Designing a minibinder against spore protein Tlp

A methionine stands out on the helical face of Tlp, a greasy side chain surrounded by lysines and asparagines. Tlp, a small acid-soluble spore protein from Bacillaceae, is the target here, and the binder is a 94-residue minibinder. Nothing here is measured in a lab: every structure and every outcome is a computed prediction.

Target sequence: MWTNEKEEMKWLNLMTVQITLKKLEKMKDNTLKNMEAAEETMNNLDLKESDKKAIEAKNARRQESLGNIYEEIADEERDAKRR

Starting binder: SRERLLRRIAEETGDMAFALAGSSSPGVKKVRKQIEKLAEAVRNGDSLSLEEIKKALQDIIKDLEKLPGSIPINYAIDGAEVLIELIDTQLANN

Predicted starting complex, target first:
Amino acid sequence: MWTNEKEEMKWLNLMTVQITLKKLEKMKDNTLKNMEAAEETMNNLDLKESDKKAIEAKNARRQESLGNIYEEIADEERDAKRR
Amino acid sequence: SRERLLRRIAEETGDMAFALAGSSSPGVKKVRKQIEKLAEAVRNGDSLSLEEIKKALQDIIKDLEKLPGSIPINYAIDGAEVLIELIDTQLANN
């Protein structure tokens, strides 16, 4: 009984980690896609300097968000290994 | 194209709702329901104009901004802003 409950808890924890990783991966992919679209806009259009700076500021925030997402992915993978 | 834009709106709002799922926060649950309702309406081909979709995205951003910042909240705000920019571009081409 105790062994079966411990194994069930491990399975539920693994499922939770996989769902969390799927969410983080989708956020990463969509953030990269948004950065790519912004770079194409800057490269393909003759924009005012103020418009370029606004796009660059948004991409700087996206880069920071990617860093946070990568750290959380690493934390989730590390926690899964220790369980 | 307009059809490709609508498909992207439905997909990205669905991903925003997925990112917010599982929270026990009543405020997050409420905004997640707003986002899910918009995603479903666009996916089902309801008679929503791009202007109506833009308004809904603006309302979603307002509600997200009332909530404490977090990875999924910041992600949802950025996604909604990008969709509004794409809508504005489509409307300007008309």

That methionine is target M27. The binder meets it and its neighbours mainly through helices 1 and 4. Each variant makes one swap in the running best and is compared with it.

1. The binder is altered by I71V, in helix 4. Its predicted grip on the target stays about as it was. Valine is one carbon smaller than isoleucine but rests against the same target residues, M27, N68 and E72, so the extra carbon seems dispensable. The starting design remains the running best.

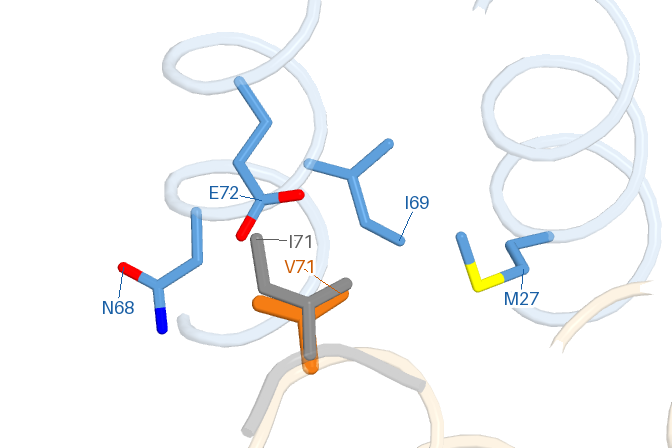
Binder swap I71V beside target M27, N68, I69 and E72, with the old side chain in gray, the new one in orange and target residues in blue. Each close-up shows one of several predicted models, with close polar atoms joined by dashes; the discussion ignores those that don't recur across predictions.

2. Note on A19E, in helix 1: predicted binding goes down. The alanine lies against target M27, and with glutamate the model cannot place the binder reliably. A larger, charged side chain probably makes a poor neighbour for methionine. A19 stays.

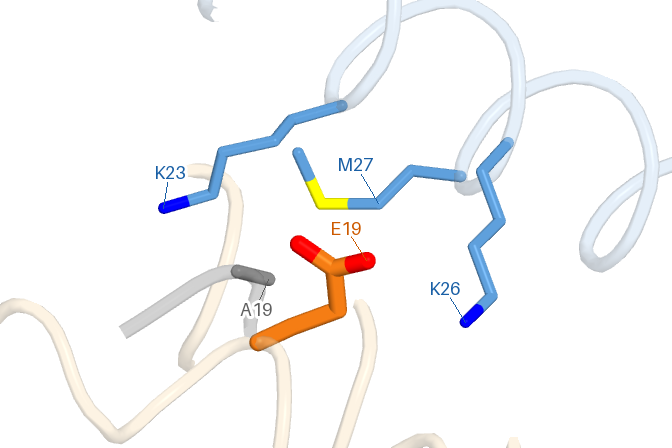
Binder swap A19E with target K23, K26 and M27.

3. The thing to know about Y75I, in helix 4, is that it weakens the modelled interaction. The tyrosine covers target M27 and N30 and hydrogen-bonds to N30. Isoleucine has neither a broad ring nor a hydroxyl, which may be why the variant finds no convincing binding position. Y75 is kept.

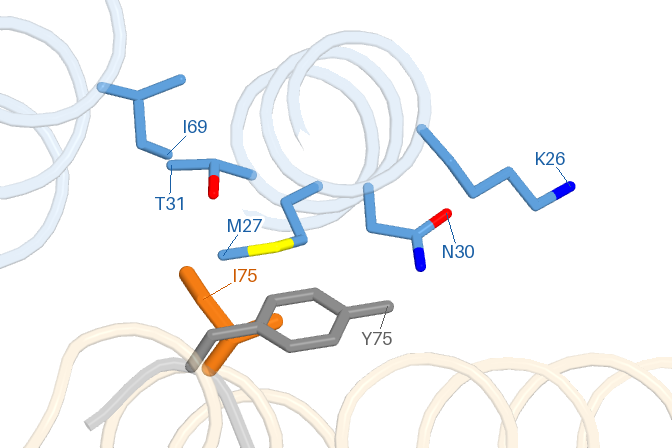
Binder swap Y75I with target K26, M27, N30, T31 and I69.

4. For R8L, in helix 1, the model expects binding to fall. The arginine leans on target K33, putting like charges close together. Leucine removes that repulsion on paper, yet the resulting complex is uncertain. Arginine's reach or polar tip may be worth more than the repulsion costs, and R8 stays.

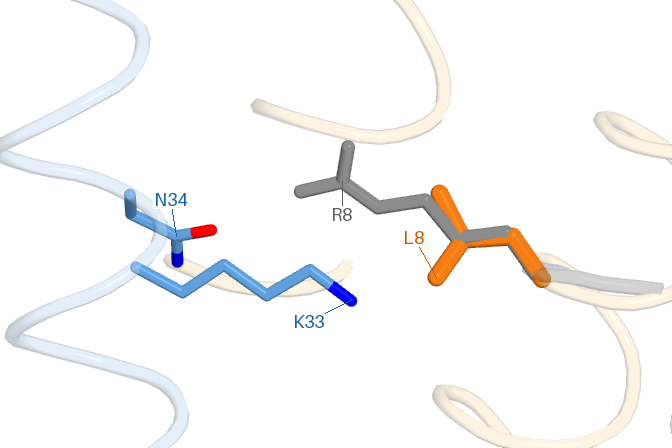
Binder swap R8L, laid onto the earlier design's pose, with target K33 and N34.

5. Helix 4 is altered by V82A, and the predicted grip tightens. Both side chains touch target N34. With alanine, binder E12 gains contact with target N30 and a hydrogen bond to N34, while the salt bridge to target R62 passes from binder D78 to E85. The smaller residue plausibly lets the helices settle better around N34. This variant becomes the running best.

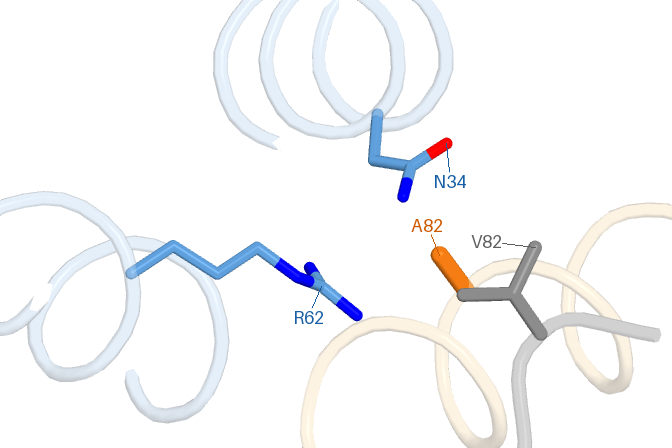
Binder swap V82A with target N34 and R62.

6. Note on E12Q, in helix 1: predicted binding goes up. Glutamine lies against target N30 and hydrogen-bonds to N34 just as glutamate does, so the contacts alone do not explain the gain. A neutral amide, able to donate as well as accept hydrogen bonds, may suit these asparagines better. The swap joins V82A in the running best.

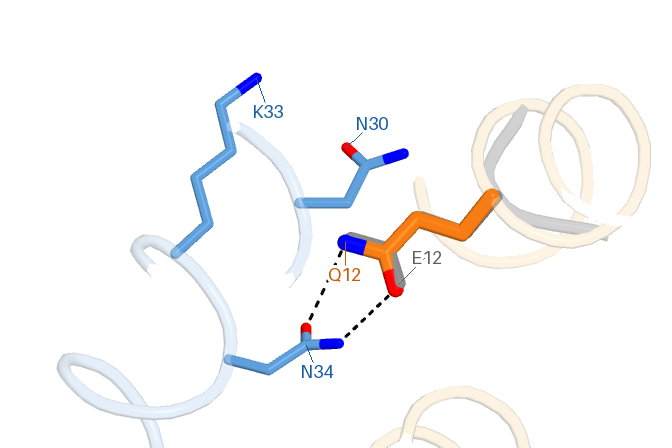
Binder swap E12Q with target N30, K33 and N34.

7. G79T, in helix 4, strengthens the modelled interaction. Threonine, like glycine, only grazes target N34. Elsewhere, binder Q12 gains a hydrogen bond to target N30 and binder D78 gains one to target S65, while binder E85 loses its salt bridge to target K58. The benefit looks indirect, perhaps from a firmer helix once the flexible glycine is gone. The running best now carries V82A, E12Q and G79T.

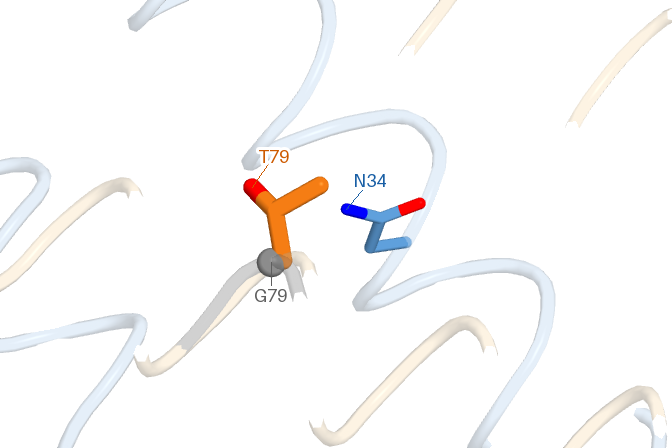
Binder swap G79T with target N34.

8. For E81Q, in helix 4, binding is expected to fall. The glutamate rests on target K58 and forms a salt bridge with R61, whereas glutamine merely brushes K58. Nearby bonds reshuffle, with binder D78 trading target S65 for N34 and a salt bridge to R62. This basic patch appears to want the negative charge, so E81 stays.

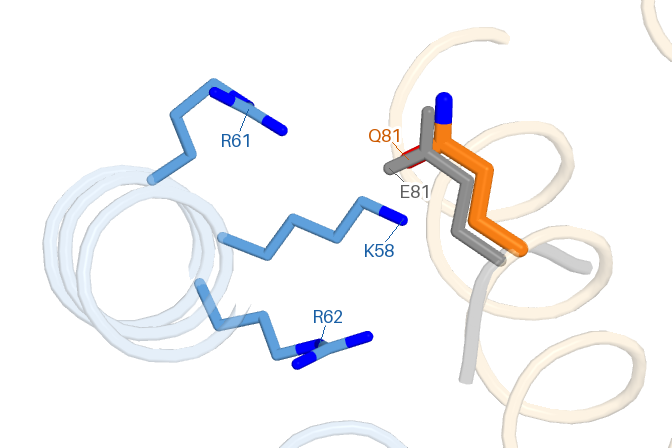
Binder swap E81Q with target K58, R61 and R62.

9. The binder is altered by Y75M, and its predicted grip loosens greatly. Tyrosine's packing against target M27 and N30 and its hydrogen bond to N30 give way to a complex the model cannot resolve. Flexible methionine does not stand in for it, nor does branched isoleucine, which suggests a need for the ring, the hydroxyl or both. The swap is dropped.

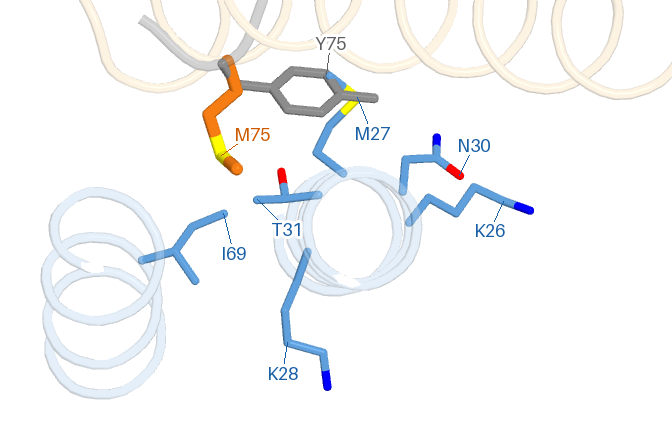
Binder swap Y75M with target K26, M27, K28, N30, T31 and I69.

10. Note on A19E, now in the updated running best: predicted binding goes down sharply. This time there is a clear pose, with glutamate against target K23 as well as M27, but no salt bridge forms. Binder F18 loses touch with target K22, and binder I71 with target N68. The larger side chain seems to disturb the fit around M27, so alanine remains.

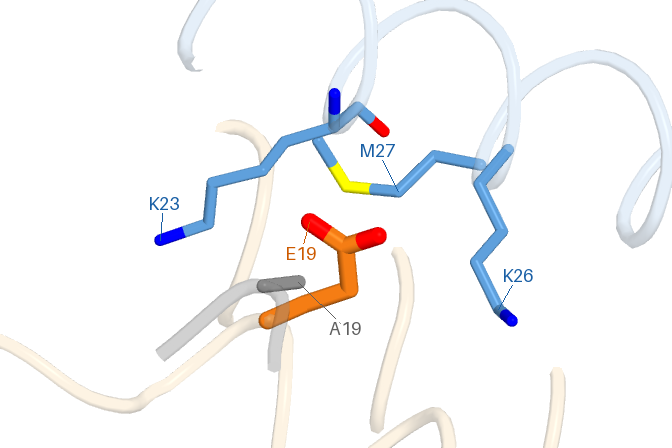
Binder swap A19E in the updated design, with target K23, K26 and M27.

11. The thing to know about Q12S is that it greatly weakens the modelled interaction. Glutamine hydrogen-bonds to target N30 and N34, while serine holds no lasting contact, probably because it is too short. Binder R8 also loses its hydrogen bond to the backbone of target K33. Q12 is retained.

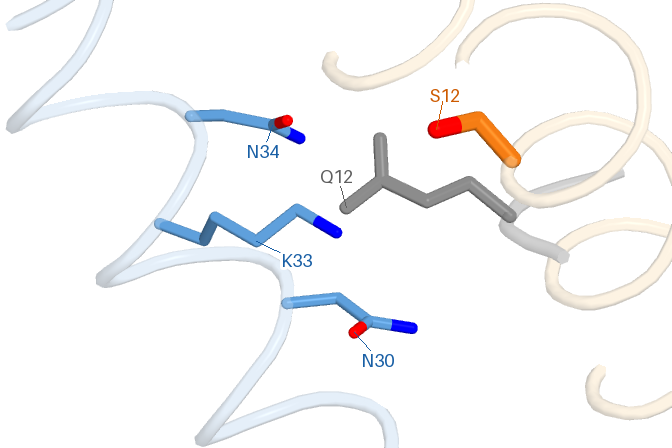
Binder swap Q12S with target N30, K33 and N34.

12. For D15E, in helix 1, the model expects binding to fall steeply. Aspartate forms a salt bridge with target K26 and a hydrogen bond with N30, and glutamate keeps only the hydrogen bond. The charge is unchanged, so the extra carbon likely carries the carboxylate out of position for the lysine. D15 stays.

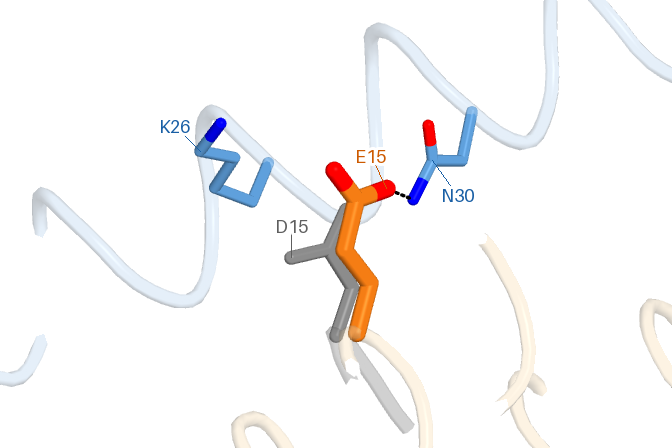
Binder swap D15E with target K26 and N30.

13. Helix 4 is altered by E85G, and the predicted grip loosens. The salt bridge to target R62 disappears, and glycine offers no stable contact in its place. Binder E81 also slips off target K58, and the hydrogen bonds from binder Q12 to target N30 and from binder D78 to target S65 go. Lost charge and a floppier helix may both contribute. E85 is kept.

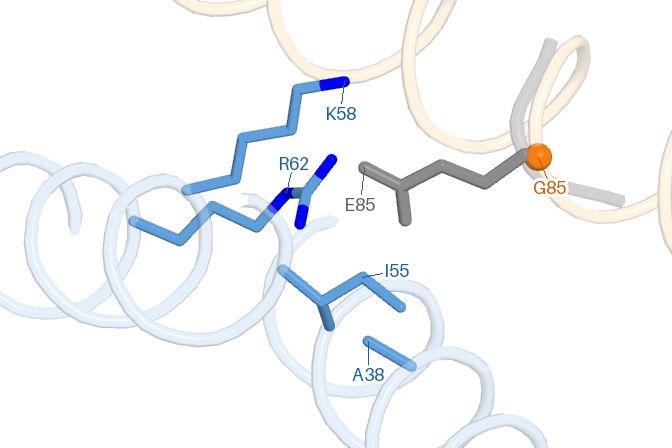
Binder swap E85G with target A38, I55, K58 and R62.

14. Note on F18Y, in helix 1: predicted binding stays roughly put. Phenylalanine lies across target K22, K23 and K26, whose long carbon stems offer a surface for a ring. Tyrosine keeps K23 and K26 but not K22, and its hydroxyl brings no apparent benefit. The running best keeps F18.

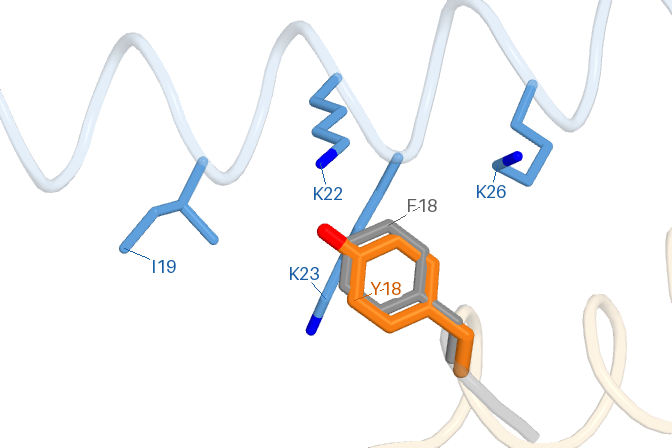
Binder swap F18Y with target I19, K22, K23 and K26.

15. Q12M greatly weakens the modelled interaction. Methionine is long enough to touch target N30 and K33, but glutamine's hydrogen bonds to N30 and N34 are gone. Taken with serine and glutamate, this suggests that the position needs both reach and a polar tip, preferably a neutral one. Q12 stays.

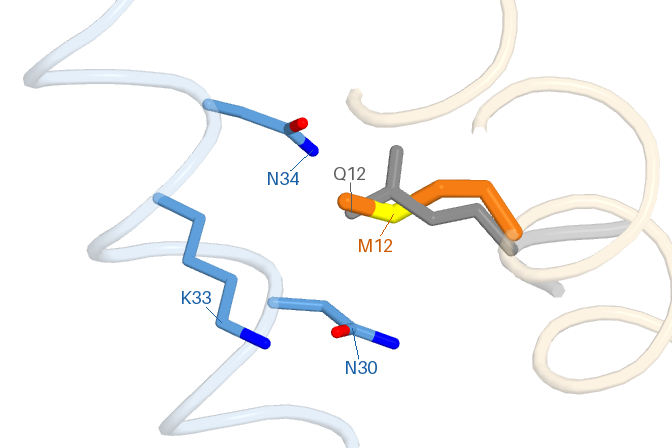
Binder swap Q12M with target N30, K33 and N34.

16. For R8T, binding is expected to fall steeply. In the running best, the arginine hydrogen-bonds to target N34 and to the backbone of K33. With threonine, the model finds no dependable arrangement of the complex. Like leucine, it lacks arginine's length and guanidinium tip, the likely source of the loss. R8 remains.

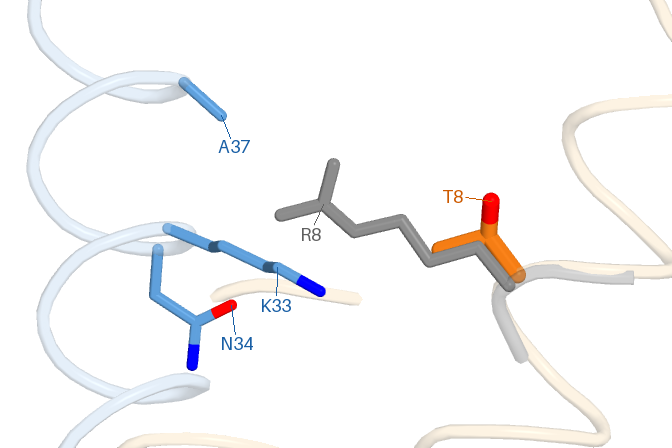
Binder swap R8T with target K33, N34 and A37.

The best design overall is variant 7, carrying E12Q, G79T and V82A. Its interface is confidently modelled, and it is predicted to bind far better than the starting design.

Final binder: SRERLLRRIAEQTGDMAFALAGSSSPGVKKVRKQIEKLAEAVRNGDSLSLEEIKKALQDIIKDLEKLPGSIPINYAIDTAEALIELIDTQLANN

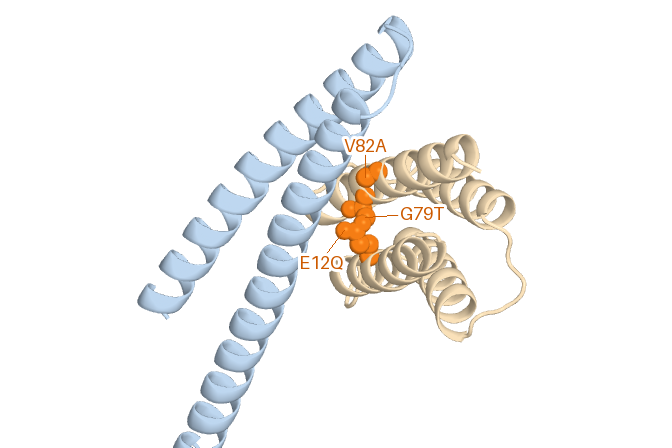
The final complex, with the target in pale blue, the binder in pale orange and the side chains that differ from the start as orange spheres.

Around target M27, the predictions favor close, uncharged packing: a small alanine at binder position 19, tyrosine at 75, and isoleucine or valine at 71. Either phenylalanine or tyrosine at binder 18 suits the neighbouring lysines. Target N30 and N34 call for hydrogen-bonding partners of the right length, namely binder R8, Q12, D15 and Y75, with D15 also pairing with target K26. Beside N34, alanine is preferred to valine at binder 82, and threonine to glycine at 79. The basic patch of target K58, R61 and R62 favors glutamates at binder 81 and 85, with D78 alongside.

The predictions argue against glutamate at binder 19, aliphatic replacements for Y75, short or greasy side chains at 8 and 12, lengthening D15, and removing the charge at 81 or 85.